A lone tyrosine stands out from a mostly helical patch of the DUF3243 domain-containing protein from Bacillales, a surface it shares with several methionines and a pair of arginines. This protein was the target for a nanobody (VHH), edited one variant at a time, each built on the current lead. Every structure and outcome here was predicted by a model, and none was tested at the bench.

The target sequence: MHVLENFDQWKNFLGDRVDQAQSAGMSTEQIQKIAYRMGDYLAQHVDPKNKQERLLQEMWKVSSEQDQQALARIMVNLVNQS

The starting nanobody: QVQLVESGGGLVQPGGSLRLSCAASGRTFSSNMMNWVRQPPGKGLEWVSGIDPFFGFPVYADSVEGRFTIIRDNDKKMVYLQMTSLKTEDTAVYYCAKDSLKQLQKKLEEGSEGQGTQVTVSS

Modelled complex:
């Protein structure tokens, strides 16, 4: 997945996806659910390509489900800033 | 430009099942989030389900979660909505869309969007 090569590219990709989802009428809660599923998939199945992705993966793997959901919310907020 | 054609609607009894199909044409299908949006009688547009273009993760409105399944086939440029356990509240015209709800509503007001596919659930 080429957008994972660079963390800035990853943030821009996620920001565009959040914008599209909001425009389609998805609620913030629904967007956070998909962000959580994406994080869980990436942590289990995809090797990190940079230091930022490795840090996120390591944090995810030691986190409870509640904390993983918080990390997903934080990532959505991070990429949603103009 | 992406052209979208919905089909598969019909009349069913409560508890019944239907599968809606969306045939896409054009060059950007695989890079767009695809959505099902419905318009109940006398109401505005309501987002139903979407599917991520990159990982294929489905997402659903709370009212349909557990009953509807969205499926994406990038090779055939198809999106499906498998509906089960249908309720009278699911009665609506269903549209397949990549556009925002605002753009879809504008297209419908201008008569430039297709007819969608009618789903009627009646006892």
């Amino acid at each position: 997945m080429h957008v994972l090569e660079n963390f800035d590219q990853w943030k821009n990709f996620l920001g565009d996806r959040v914008d599209q989802a909001q425009s389609a009428g998805m609620s913030t809660e629904q967007i956070q659910k998909i962000a959580y599923r994406m994080g869980d998939y990436l942590a289990q199945h995809v090797d990190p390509k940079n230091k930022q992705e490795r840090l996120l993966q390591e944090m995810w793997k030691v986190s409870s489900e509640q904390d993983q959901q918080a990390l997903a919310r934080i990532m959505v907020n991070l990429v949603n800033q103009s | 430009q992406v052209q979208l054609v919905e089909s598969g609607g019909g009349l069913v009894q409560p508890g019944g099942s239907l599968r809606l199909s969306c045939a896409a044409s054009g060059r950007t299908f695989s890079s767009n989030m695809m959505n099902w949006v419905r318009q109940p009688p006398g109401k505005g547009l309501e987002w139903v389900s979407g599917i991520d273009p990159f990982f294929g993760f489905p997402v659903y409105a709370d009212s349909v979660e557990g009953r509807f399944t969205i499926i994406r086939d990038n090779d055939k440029k198809m999106v499906y909505l498998q509906m089960t356990s249908l309720k009278t509240e699911d009665t609506a015209v269903y549209y397949c869309a990549k556009d925002s709800l605002k753009q879809l509503q504008k297209k419908l007001e201008e008569g430039s969007e297709g007819q969608g596919t009618q789903v009627t659930v009646s006892s």

Residues are numbered sequentially along each chain, not by an antibody scheme. The model could not place the starting nanobody on the target with confidence.

The first replacement, D52E in the nanobody's CDR2 loop, increased predicted affinity. Glutamate kept the negative charge and added one methylene, and a defined complex emerged with E52 resting against the target's I34. The extra reach may have helped the loop settle onto that helix. This variant became the current lead.

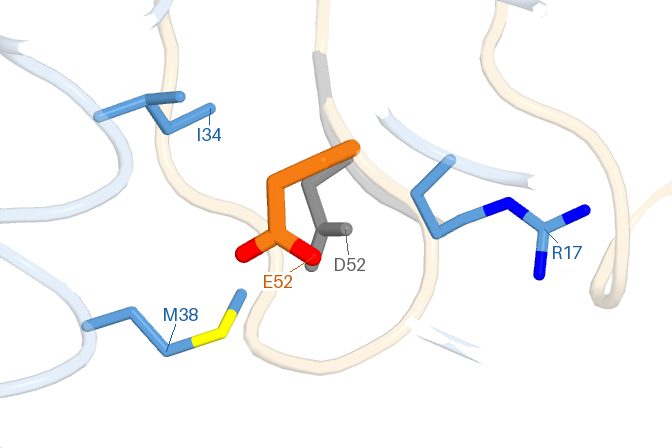
D52E, with the old side chain in gray, the new one in orange, and target residues R17, I34 and M38 in blue. These views use one predicted model apiece and draw its polar contacts as dashes; only those that persist from model to model count as bonds in the text.

M33R, in CDR1, was strongly disfavored by the calculation. The methionine had lain against the target's A21 and M26, and with arginine no reliable complex formed. A charged group was probably a poor match for those nonpolar neighbors. The lead kept M33.

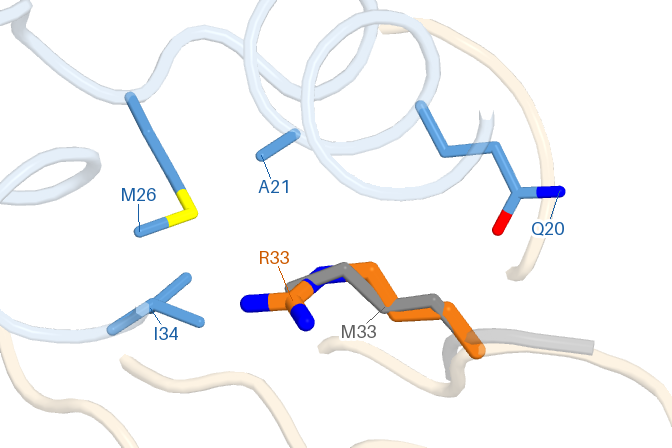
M33R beside target residues Q20, A21, M26 and I34.

P53L+F54L+F55R, all in CDR2, made the nanobody much less likely to bind, by the model. In the lead, P53 touched the target's R17, F54 met its M1, V3, L4 and F13, and F55 met its M1, M38, Y41 and L42. The variant had no clear placement and was dropped. Taking two aromatic rings from a greasy surface while adding a charge was a plausible cause, though no single replacement could be blamed.

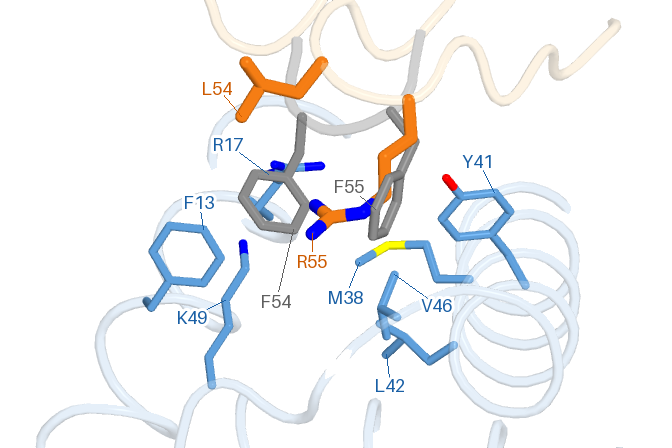
F54L and F55R with target residues including F13, R17, M38, Y41 and L42.

With L101F, in CDR3, predicted affinity decreased. L101 had formed a backbone-to-backbone hydrogen bond with the target's S23 and nestled against A24 and G25, where a helix gives way to a loop. Phenylalanine left the binding geometry uncertain, perhaps because a rigid ring fit poorly where the two backbones came so close. Leucine stayed.

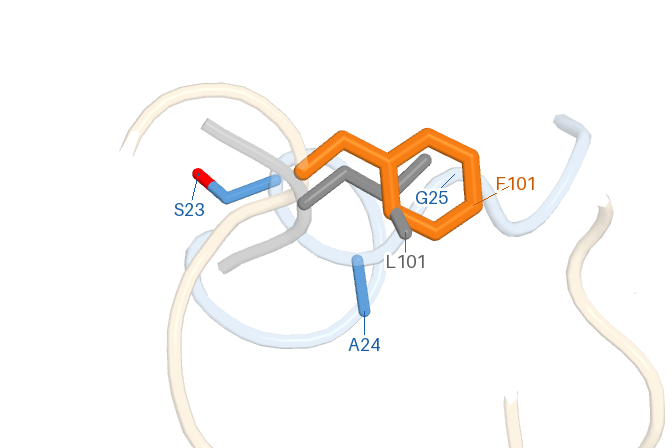
L101F next to target residues S23, A24 and G25.

M33V+P53A+F57Y was predicted to be very damaging. Besides shrinking the side chains facing the target's A21, M26 and R17, it put a hydroxyl on the CDR2 ring that had lain across the target's I34, R37, M38 and Y41. Each change was chemically modest, but together they left the model unable to dock the nanobody convincingly. None was retained.

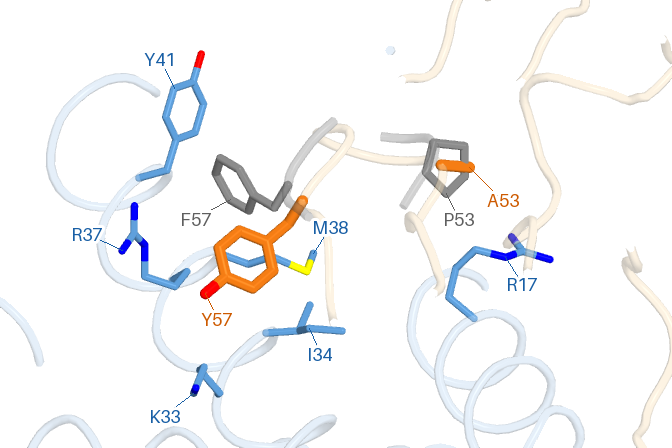
P53A and F57Y with target residues R17, K33, I34, R37, M38 and Y41.

E52L lowered predicted affinity sharply. Since E52 leaned on the target's I34, leucine might have seemed a natural partner, yet the defined complex disappeared. That contact did not explain the result, and the lead kept its glutamate.

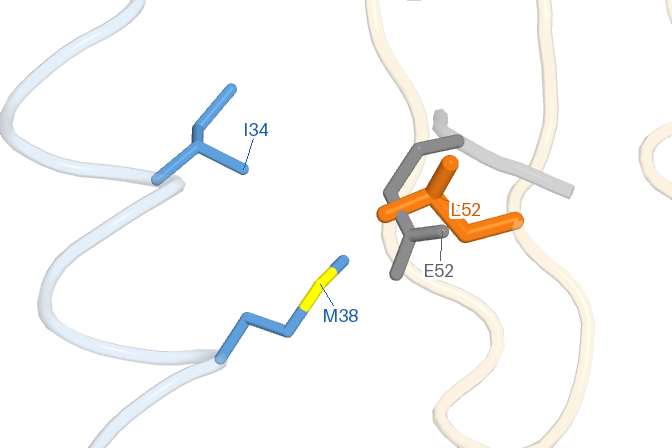
E52L near target residues I34 and M38.

E52F was heavily disfavored by the calculation as well. An aromatic ring in place of the glutamate beside the target's I34 gave no dependable arrangement. Taken with aspartate and leucine, this suggested that the position needed both glutamate's length and its polar tip.

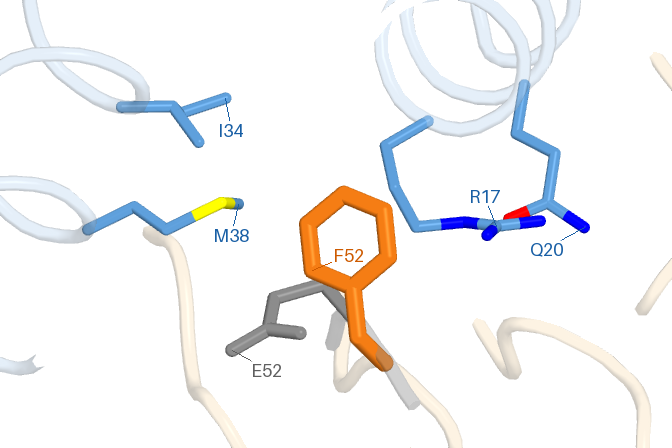
E52F among target residues R17, Q20, I34 and M38.

M33I+N35G+F54Y left the nanobody less likely to bind, by the model. Beforehand, M33 had contacted the target's A21 and M26, N35 had only grazed A24, and F54 had sat in the nonpolar cluster near the target's N terminus. Afterward, the placement was too uncertain to read contacts from, and this variant alone could not separate the three effects. The current lead stood.

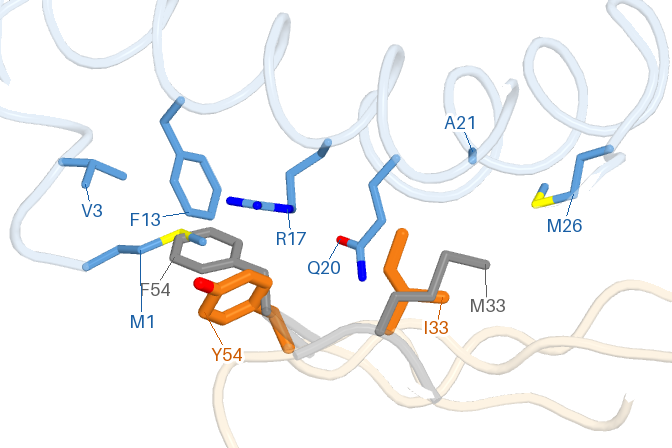
M33I and F54Y with target residues M1, V3, F13, R17, Q20, A21 and M26.

M33I on its own was predicted to be highly advantageous. Isoleucine kept the contacts with the target's A21 and M26, added R17 and Q20, and gained a hydrogen bond to Q20 involving the backbone. Nearby, the nanobody's N32 also hydrogen-bonded to Q20, while E52 and F54 both reached the target's M38. A backbone hydrogen bond between the nanobody's P58 and the target's R37 was lost, but so was a close approach of like charges, the nanobody's D62 and the target's E29.

A compact, branched side chain seemed to let both loops seat more snugly. The result also pointed to N35G, F54Y or the combination as the trouble in the preceding variant. M33I joined D52E in the current lead.

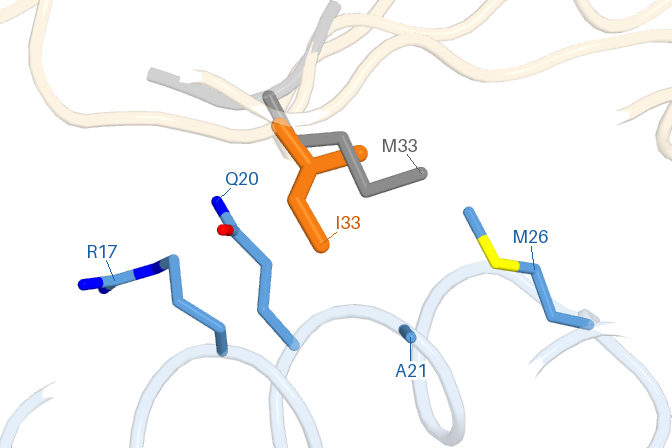
M33I beside target residues R17, Q20, A21 and M26.

S31Q, in CDR1, was predicted to be tolerated, with essentially no change. Serine had just brushed the target's R17, and glutamine did the same, so the longer side chain apparently found nothing more to hold at this edge of the interface. The lead kept S31.

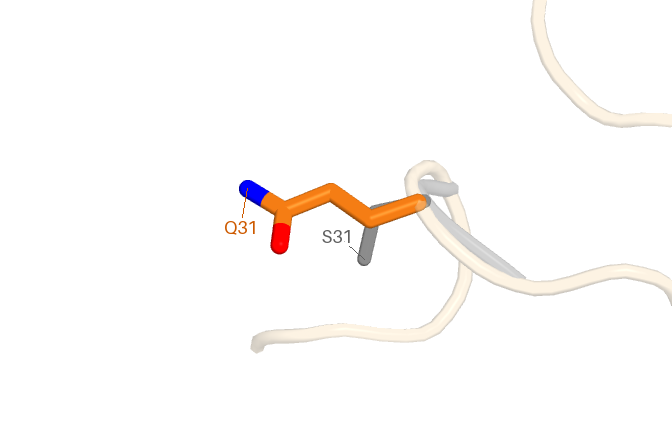
S31Q, with no target residue close enough to be drawn.

The calculation favored N32Y+K106E+L108I. At position 32, tyrosine gave up asparagine's hydrogen bond to the target's Q20 but stayed in contact with that residue. Positions 106 and 108, in CDR3, made no consistent contact with the target before or after. A broad ring against Q20 may have helped, or the CDR3 changes may have acted through loop shape or overall charge; the contacts did not settle it. All three replacements were carried into the current lead.

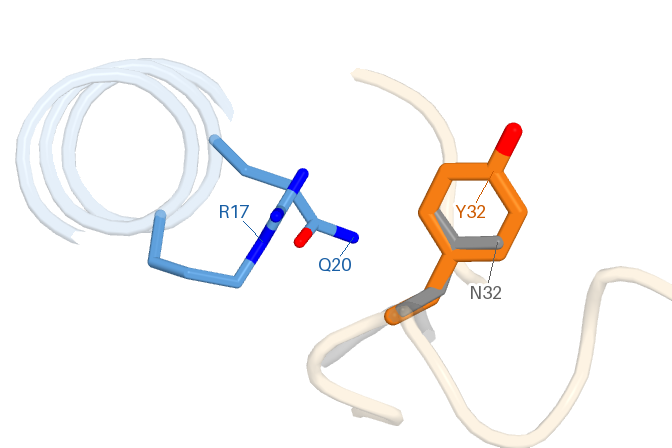
N32Y with target residues R17 and Q20.

Predicted affinity fell steeply with F57E. The phenylalanine had covered the target's I34, R37, M38 and Y41, a stripe along one face of a helix. Glutamate could in principle have paired with R37, but the model found no convincing complex. This stripe probably needed a broad nonpolar partner more than an opposite charge, and F57 remained.

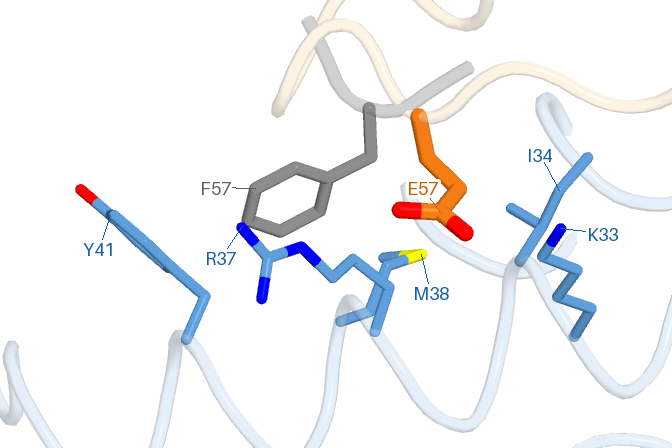
F57E facing target residues K33, I34, R37, M38 and Y41.

P53Y+F55S+P58I was predicted to be severely damaging. Here a complex could still be examined. Y53 lost proline's contact with the target's R17, and S55 touched only Y41, where phenylalanine had also reached M1, M38 and L42. I58 made a backbone hydrogen bond with the target's R37, which P58 had only skimmed. Elsewhere, E52 left the target's I34 and M38 for a salt bridge with R17, and the framework residue W47 lost touch with the target's G25. The new polar bonds apparently could not repay the lost hydrophobic packing, and the variant was set aside.

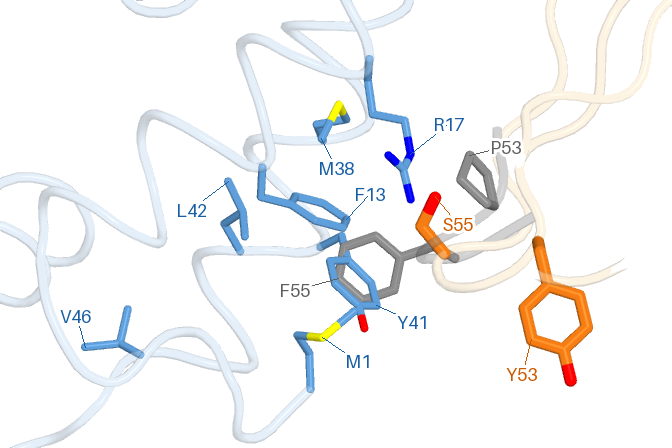
P53Y and F55S with target residues including M1, F13, R17, M38, Y41 and L42.

With Y32Q+F54Y+F57D, the model judged binding far less likely. In the lead, Y32 lay against the target's Q20, F54 was surrounded by its M1, V3, L4, W10, F13 and M38, and F57 covered the stripe from I34 to Y41. No clear binding mode survived, and the lead was unchanged. The acid at 57 echoed F57E, and a hydroxyl at 54 may have been awkward in such oily surroundings, but their shares could not be told apart.

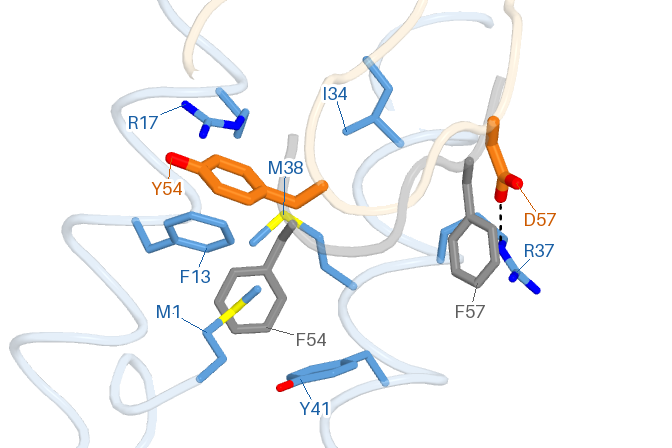
F54Y and F57D with target residues M1, F13, R17, I34, R37, M38 and Y41.

Y32R+S100D+L101N brought a large decrease in predicted affinity. All three positions had faced the end of one target helix: Y32 at Q20, S100 at S23, and L101 at S23, A24 and G25. With two new charges and an amide there, the model lost track of where the nanobody belonged. Shielding those groups from water may have been costly, although none was tried alone. They were not kept.

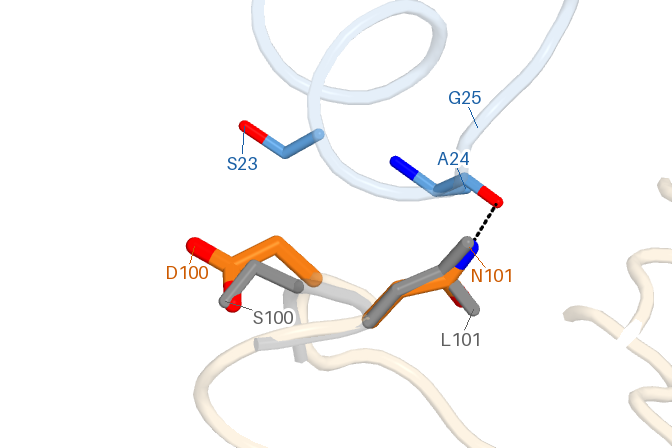
S100D and L101N next to target residues S23, A24 and G25.

E52Y was strongly disfavored by the calculation. Glutamate by now touched both I34 and M38 on the target, while tyrosine produced no trustworthy complex. Like leucine and phenylalanine, it was bulkier than glutamate and uncharged, and either property might have been responsible. E52 stayed.

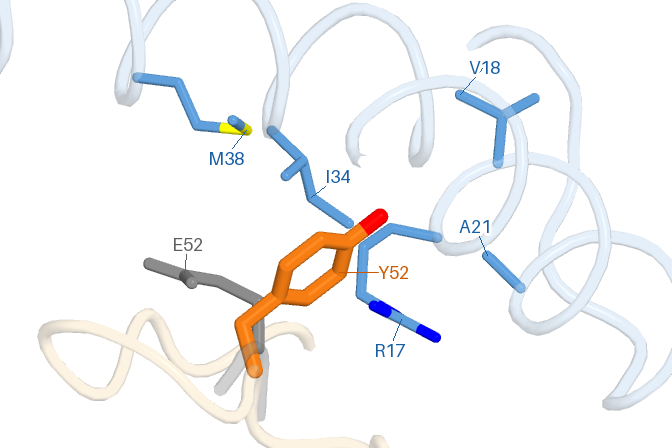
E52Y among target residues R17, V18, A21, I34 and M38.

The best design overall was therefore N32Y+M33I+D52E+K106E+L108I. The calculation favored it far above the starting nanobody, with moderate confidence in its predicted interface.

Its sequence: QVQLVESGGGLVQPGGSLRLSCAASGRTFSSYIMNWVRQPPGKGLEWVSGIEPFFGFPVYADSVEGRFTIIRDNDKKMVYLQMTSLKTEDTAVYYCAKDSLKQLQEKIEEGSEGQGTQVTVSS

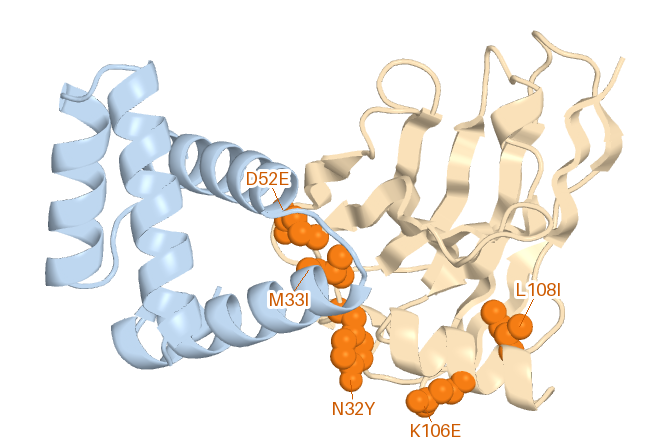
The whole final complex, with the target in pale blue, the nanobody in pale orange, and side chains that differ from the start as orange spheres.

What the predictions favored against this target was, above all, nonpolar cover for its hydrophobic face. Three CDR2 phenylalanines supplied it: F54 at the target's N-terminal cluster, F55 at M1, M38, Y41 and L42, and F57 along I34, R37, M38 and Y41. All three converged on M38. Every variant that disturbed them was disfavored, although only position 57 was changed in isolation.

Two other nanobody positions showed clear preferences. At 33, the model favored a compact, branched isoleucine against the target's R17, Q20 and A21. At 52, it preferred glutamate to aspartate, leucine, phenylalanine and tyrosine, despite the nonpolar neighbors. In CDR3, leucine at 101 suited the close backbone pairing with the target's S23, while tyrosine at 32 was favored as part of a group. The framework also took part, with W47 and V59 near the target's M26 and Q30 and a salt bridge from E65 to the target's K33, but these were never varied.

The predictions argued against arginine at 33, an acid at 57, a large uncharged side chain at 52 and phenylalanine at 101. More broadly, they cautioned against giving up the CDR2 rings for smaller or more polar side chains, even when a new hydrogen bond or salt bridge appeared in return.